Researcher: The target is a NUDIX hydrolase from a Burkholderiaceae bacterium: MPKSVSCGVIVRRAVGELLLGHATGSNYWDIPKGVRDAGETSIAAALRELREEAGIALRDDQLLDLGLHKYLPRKDLHLFALDPPEPTLDINACSCSTHYTPRYGGRELPEVDAYRWSSRLQVPELCGKNMVRVLMSLDW

The starting design is an 85-residue minibinder: SADAYEAEFRLLEAEAEDVRRNRRSDDFVTRYRALLTRLYAFKARLNRSQGGRRDRRIRQIFRRLNRLLDFLEELDDEAEEERAQ

Co-folded model of the target and the binder:
């Protein structure tokens, strides 16, 4: 089965503090990320997903490329970091423009329904096992 | 059509939840592998759909499908770790 690539941004307000979004209906927090489309560069995908999932618009020249990492058996992860950190970023202005319809029906819900800053020490408590492994291997 | 793809995905999604709830059953690995195969086949058909990723409804299905695949791959890692002990 072919591997896919998810591309994501470590949005920082300070060294060692990153933005996480809560996946609606789950116990997981995650960085803004999503699968790269055919013909799309990793940085373009990362920026597009950041805009869609967190409502944050950044430029290519604000990102440090942290490289491609093994993530899941059939998915690699290409990560970027906001550099330098942006201490004035307002978490209350974050929003998710991607939606889904719950299995039982009803109104569409956003795919991300809450946002938080997380310290490096909090990441293992908040993120999924494989994301923790990748994030804790990196200096941010 | 988007309606047909949505209906098929909801059936796969329901089966995935049942597999998750019964992850300790004797037939878990068999059900897990069969489900994963069906999901990747579904993803391939979705990639070939008319309009593709430009269609809002197809994009919604792709995003949820990719989250479901991630979830299942994490379940597989957990099962492998438990057997290694």
């Amino acid at each position: 089965m072919p591997k896919s690539v998810s591309c994501g941004v470590i949005v920082r307000r300070a060294v060692g503090e990153l933005l996480l979004g809560h996946a609606t209906g789950s116990n997981y927090w995650d960085i803004p990320k999503g699968v790269r489309d055919a013909g799309e560069t990793s940085i373009a995908a990362a920026l597009r997903e950041l805009r869609e999932e967190a409502g944050i618009a950044l430029r290519d020249d604000q990102l440090l490329d942290l490289g491609l990492h093994k993530y899941l058996p059939r998915k690699d992860l290409h990560l970027f970091a906001l550099d330098p950190p942006e201490p004035t970023l307002d978490i209350n202005a974050c929003s998710c423009s991607t939606h889904y319809t719950p299995r039982y029906g009803g109104r569409e819900l956003p795919e991300v329904d809450a946002y938080r800053w997380s310290s490096r020490l909090q990441v293992p408590e908040l993120c999924g096992k494989n994301m923790v492994r990748v994030l804790m291997s990196l200096d941010w | 059509s988007a309606d047909a793809y949505e209906a098929e995905f909801r059936l796969l999604e329901a089966e995935a939840e049942d597999v998750r709830r019964n992850r300790r059953s004797d037939d878990f690995v068999t059900r897990y592998r069969a489900l994963l195969t069906r999901l990747y086949a579904f993803k391939a058909r979705l990639n070939r759909s008319q309009g593709g990723r430009r269609d809002r409804r197809i994009r919604q299905i792709f995003r949820r499908l990719n989250r479901l695949l991630d979830f299942l791959e994490e379940l597989d890692d957990e099962a492998e770790e438990e057997r290694a002990q």

How does it sit?

Modeller: Its third helix makes most of the contacts, with Arg63 among the target's Glu49, Glu52, Glu53 and Glu111. Helix 1 reaches the target's Thr101 loop, and helix 2 meets its Met1 and Arg74. All structures and outcomes here are computed, not measured.

Researcher: The first step puts valine in place of the binder's Tyr40, which rests against the target's Met1 and Arg74.

Modeller: It is predicted to be tolerated, with no gain, so the start remains the incumbent. Valine keeps only Met1, suggesting the ring is dispensable.

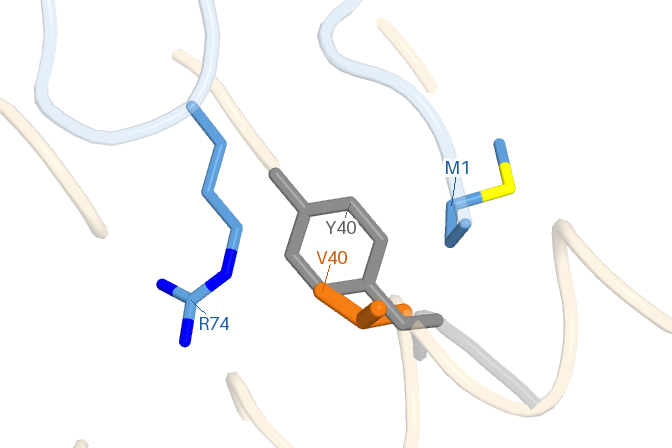
Valine in place of Tyr40 near target Met1 and Arg74, with the old side chain gray, the new orange and the target blue. The close-ups each come from a single predicted structure, whose polar contacts are dashed; only those that persist from model to model count as bonds in the text.

Researcher: What about glutamine in place of Glu13 and aspartate in place of Glu17? Both helix 1 glutamates graze the target's Arg103.

Modeller: The score is about level, so neither is kept. Gln13 lies against Arg103 and Asp17 stays marginal.

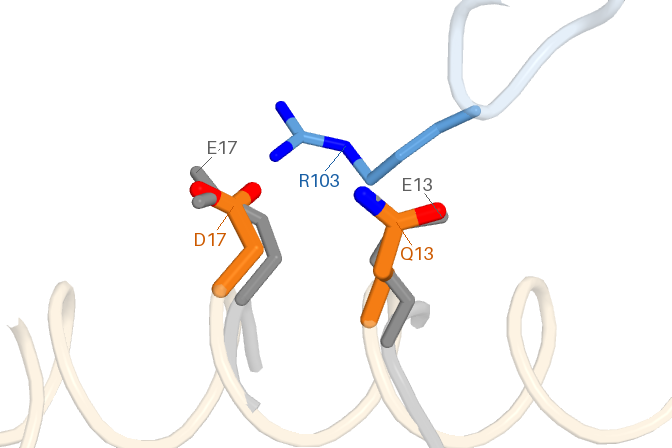
Gln13 and Asp17 near target Arg103.

Researcher: And glutamine in place of Asp77, on helix 3, which brushes the target's Pro73, Lys129 and Asn130?

Modeller: That comes out ahead in the prediction and becomes the incumbent. Gln77 hydrogen-bonds to Asn130, probably thanks to its longer reach.

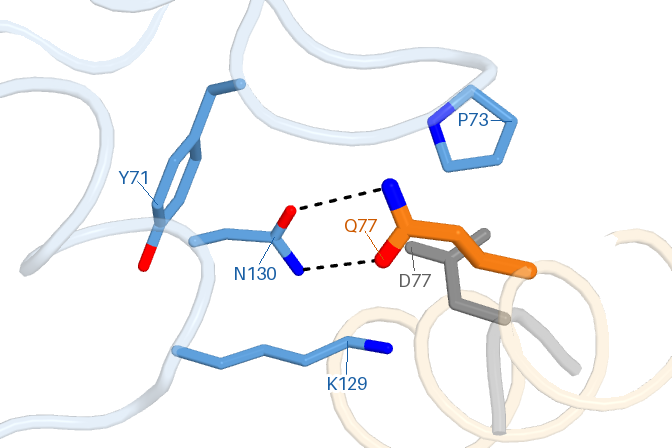
Gln77 near target Pro73, Lys129 and Asn130.

Researcher: Next is tyrosine in place of Arg10, now hydrogen-bonded to the target's Arg103 backbone, with valine in place of Arg64, which leans on its Tyr100.

Modeller: The pair is inferior by the score and is dropped. Both new side chains only skim those partners. Valine may be too short, but neither change is isolated.

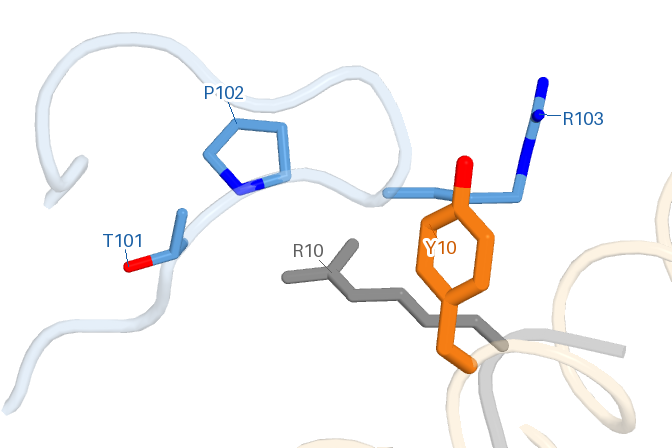
Tyr10 near target Thr101, Pro102 and Arg103.

Researcher: Take valine in place of Asp70 and lysine in place of Glu74. Asp70 pairs with the target's Lys75 and touches Leu72; Glu74 grazes its Leu72 and Asn130.

Modeller: The predicted effect is strongly negative, so both go. No reliable pose emerges. Removing acids and adding lysine beside a basic loop could be responsible.

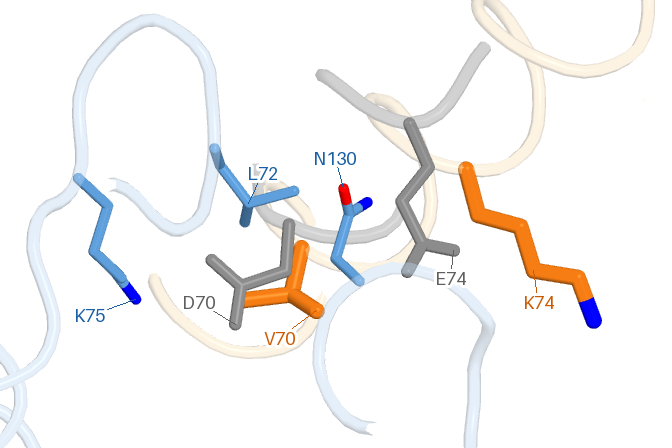
Val70 and Lys74, overlaid on the earlier pose, near target Leu72, Lys75 and Asn130.

Researcher: How about lysine in place of Glu6, which has no steady partner, and glutamine in place of Asn66, which touches the target's Val35?

Modeller: Together they are expected to enhance affinity, and both join the incumbent. Lys6 brushes the target's Thr101, while Gln66 keeps Val35 and hydrogen-bonds to Lys75. Either could contribute.

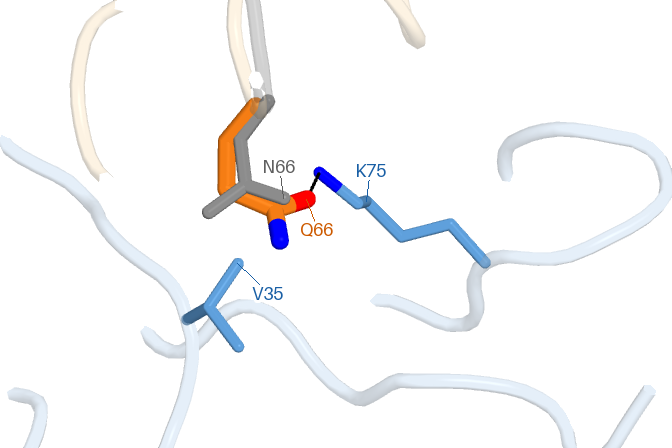
Gln66 near target Val35 and Lys75.

Researcher: Then phenylalanine in place of Arg64 and valine in place of Gln66, at those Tyr100, Val35 and Lys75 contacts?

Modeller: They come out far behind in the prediction and are discarded. Both still touch their hydrophobic partners, but the Lys75 bond goes, as does binder Arg10's bond to the target's Thr101. Extra hydrophobicity apparently doesn't compensate.

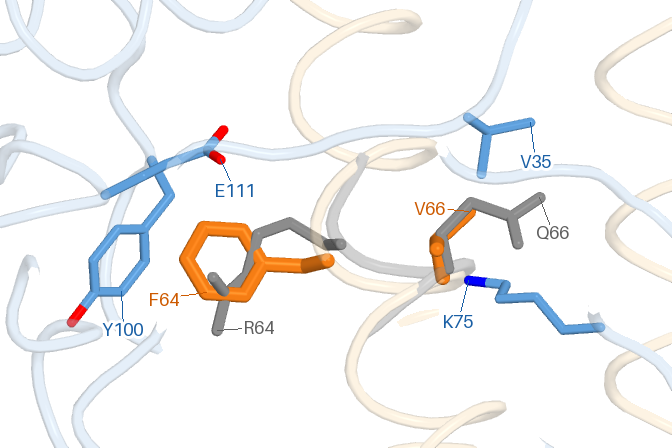
Phe64 and Val66 near target Val35, Lys75 and Tyr100.

Researcher: What of histidine in place of Gln60? This helix 3 glutamine hydrogen-bonds to the target's His99 backbone and Glu108, and lies against His99 and Tyr100.

Modeller: It is predicted to be severely damaging, so glutamine stays. Histidine retains only the backbone bond, and the binder's Arg10, Glu13 and Arg56 lose contacts too. A rigid ring probably cannot serve both partners as the flexible amide does.

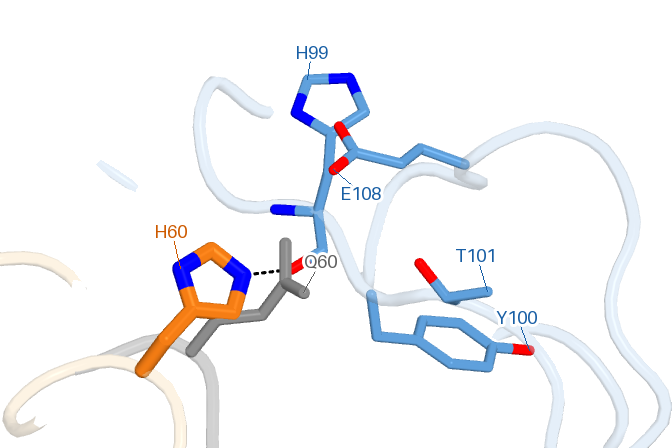
His60 near target His99, Tyr100 and Glu108.

Researcher: And isoleucine in place of Tyr40, against the target's Met1 and Arg74?

Modeller: The predicted effect is neutral, and tyrosine stays. Isoleucine reaches both, so an aliphatic side chain seems sufficient.

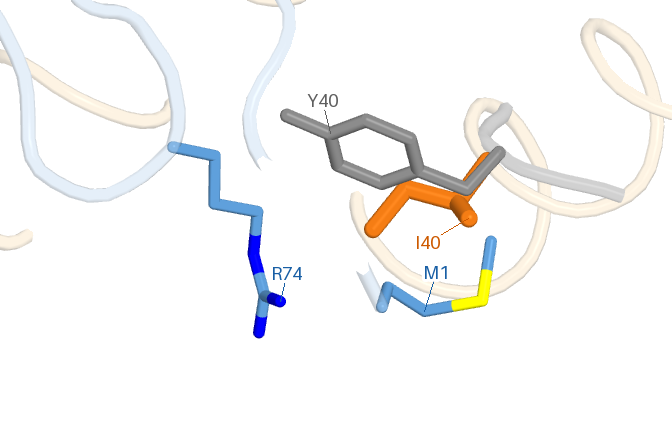
Ile40 near target Met1 and Arg74.

Researcher: Now aspartate in place of Arg10 and glutamine in place of Glu73. Arg10 bonds to the target's Thr101 and Pro102 backbone and touches Arg103; Glu73 meets its Pro73 and Arg74, bonding to the latter's backbone.

Modeller: This step is superior by the score and gives the new incumbent. Asp10 lies against Arg103, binder Lys6 takes over the Thr101 bond, and binder Glu13 forms a salt bridge with Arg103. Gln73 adds the target's Leu72. Less positive charge near Arg103 plausibly helps, though the credit can't be divided.

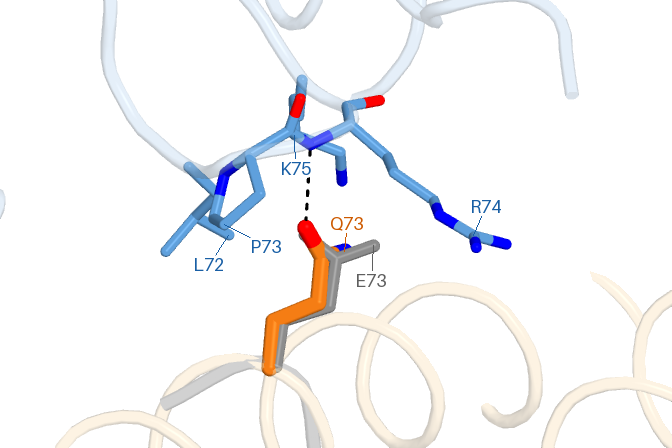
Gln73 near target Leu72, Pro73 and Arg74.

Researcher: What about leucine in place of Glu13, losing that bridge, and aspartate in place of Glu74, which skims the target's Leu72 and Asn130?

Modeller: They are expected to reduce affinity sharply, and neither is kept. With no trustworthy pose, the lost charge pair is only a possible cause.

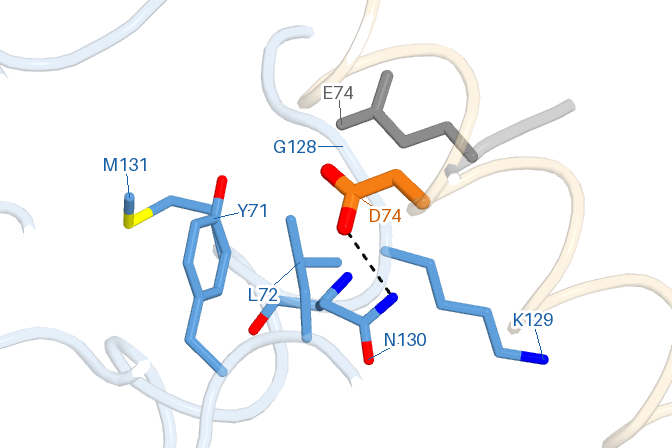
Asp74 near target Leu72, Lys129 and Asn130.

Researcher: And glutamate in place of Gln60, the partner of the target's His99 and Glu108?

Modeller: It comes out behind in the prediction and is dropped. Both hydrogen bonds vanish, and binder Arg63 loses its bridges to Glu49 and Glu52, although bridges form elsewhere. Glutamate has the shape but cannot donate hydrogen bonds, and Glu108 likely repels it.

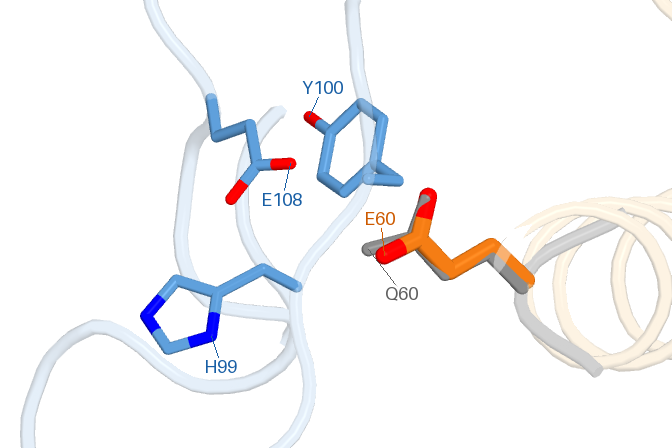
Glu60 near target His99, Tyr100 and Glu108.

Researcher: Tyrosine in place of Phe9, on helix 1, with no lasting target contact?

Modeller: The score hardly moves, and the incumbent stands. The added hydroxyl finds no steady partner either.

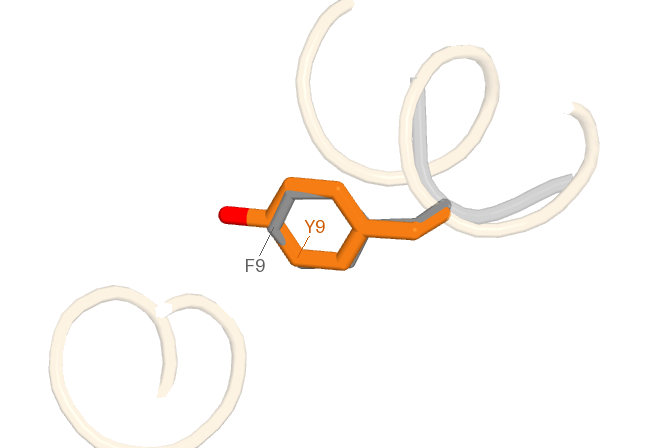
Tyr9, with no target residue close enough to draw.

Researcher: Next, lysine in place of Arg57, which has no regular partner, and glutamine in place of Arg64, on the target's Tyr100.

Modeller: They are predicted to be tolerated, but aren't adopted. Lys57 stays free and Gln64 still meets Tyr100, so that contact seems not to need charge.

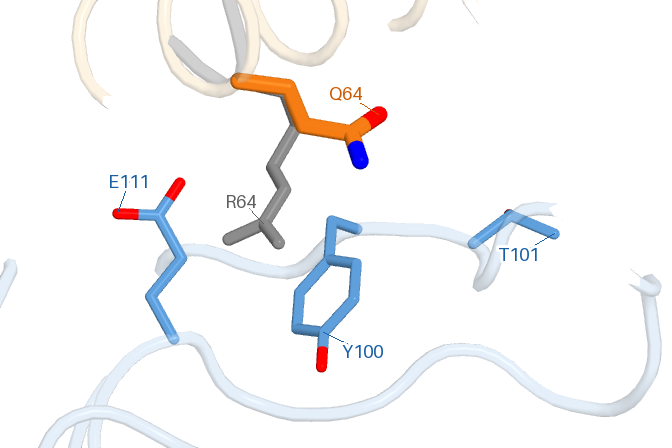
Gln64 near target Tyr100 and Glu111.

Researcher: How about phenylalanine in place of Gln66, now touching only the target's Val35, and leucine in place of Gln73, which spans its Leu72 to Arg74?

Modeller: The predicted effect is negative, so the glutamines stay. Phe66 keeps Val35, but Leu73 holds only Pro73 and cannot make the backbone bond. Binder Arg63 also cedes its Glu111 bridge to Arg64. Either loss might matter.

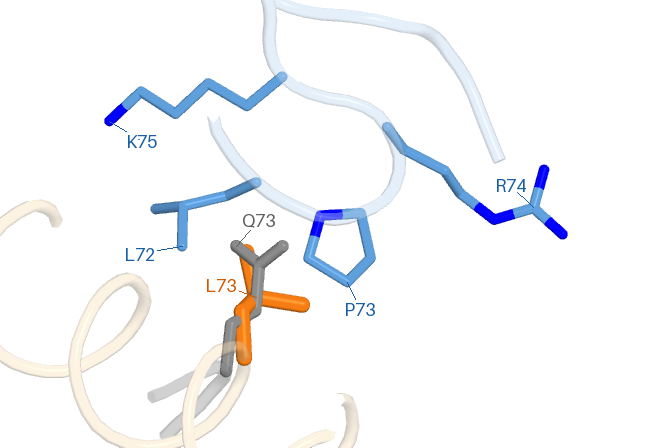
Leu73 near target Leu72, Pro73 and Arg74.

Researcher: Aspartate in place of Glu78, late in helix 3 and without a steady partner?

Modeller: It is level by the score and isn't retained. Asp78 gains a salt bridge to the target's Lys129, but exposed charge pairs often add little.

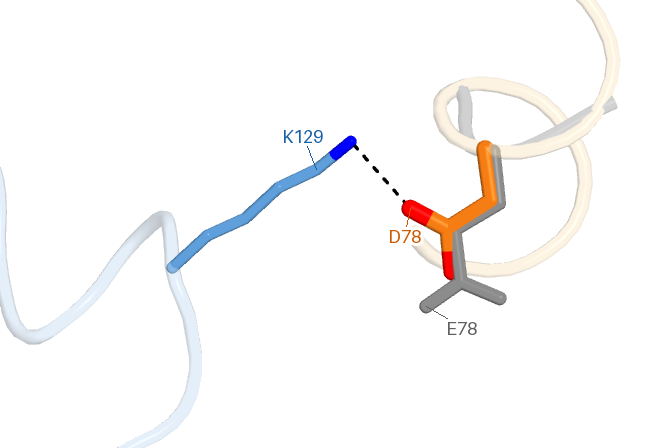
Asp78 near target Lys129.

Researcher: Then histidine in place of Leu36, which grazes the target's Arg74 from helix 2, and methionine in place of Arg64, on its Tyr100?

Modeller: Predicted affinity is essentially unchanged, as is the incumbent. His36 meets Met1 and Arg74, and Met64 keeps Tyr100. The binder's Lys6 and Asp10 gain backbone bonds while Glu13 loses its bridge, perhaps an even trade.

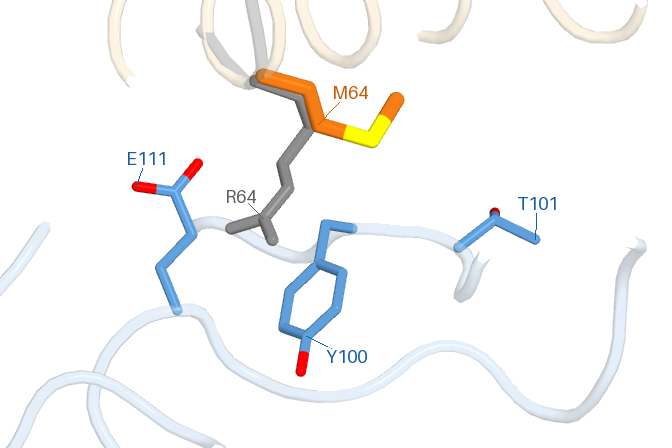
Met64 near target Tyr100 and Glu111.

Researcher: And tyrosine in place of Arg64 with methionine in place of Gln73, at the target's Tyr100 and its Leu72 to Arg74 stretch?

Modeller: The pair is far inferior by the score and is discarded. Tyr64 keeps Tyr100 and Met73 extends to Lys75, but the Arg74 backbone bond and binder Glu13's bridge disappear. The missing bond or a ring at 64 could explain it.

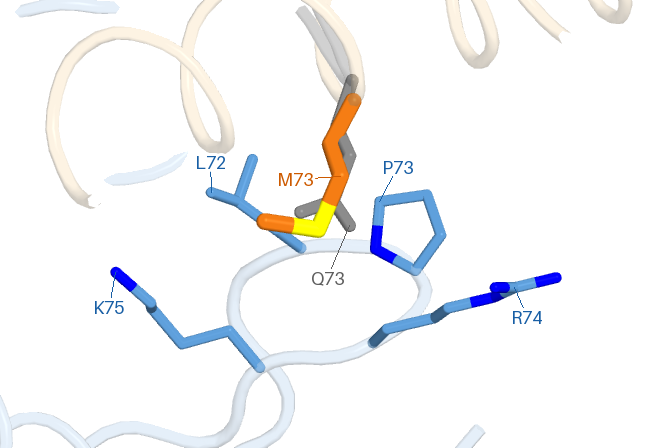
Met73 near target Leu72, Pro73, Arg74 and Lys75.

Researcher: What about glutamine in place of Glu13, which pairs with the target's Arg103, and serine in place of Glu17, which brushes it?

Modeller: They are predicted to be very damaging, and the glutamates stay. No dependable pose remains to explain why. Gln13 was tolerated earlier alongside Asp17, so losing both charges, or the altered surroundings, may matter.

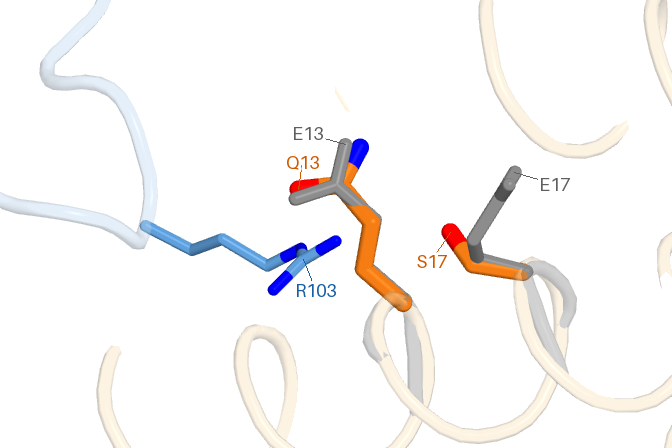
Gln13 and Ser17, overlaid on the earlier pose, near target Arg103.

Researcher: Which design is best overall?

Modeller: The incumbent with Lys6, Asp10, Gln66, Gln73 and Gln77, far ahead of the start in the prediction and with a confidently modelled interface: SADAYKAEFDLLEAEAEDVRRNRRSDDFVTRYRALLTRLYAFKARLNRSQGGRRDRRIRQIFRRLQRLLDFLQELDQEAEEERAQ

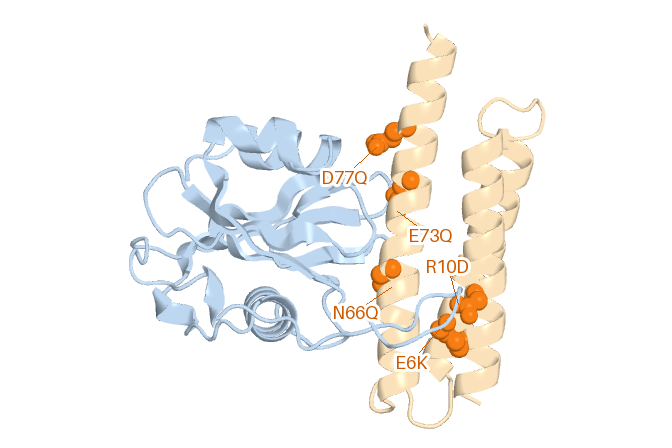
The final complex, target pale blue and binder pale orange, with changed side chains as orange spheres.

Researcher: What does this target want from a binder?

Modeller: The predictions favor a polar third helix. Single changes support glutamine at 60, for the target's His99 and Glu108, and at 77, for its Asn130. Paired changes suggest glutamine at 66 and 73, Asp70 facing the target's Lys75, Lys6 by its Thr101, and acids on helix 1 around its Arg103. The binder's Arg63 sits in the acidic cluster, with Arg53, Arg56 and Glu81 making other salt bridges, though none is tested.

Position 40 accepts smaller hydrophobic residues, and 64 accepts long, flexible ones. The predictions argue against histidine or glutamate at 60. Less certainly, since the changes come in pairs, they disfavor rings or valine at 64, replacing Glu74, and hydrophobic residues at 13, 66, 70 or 73.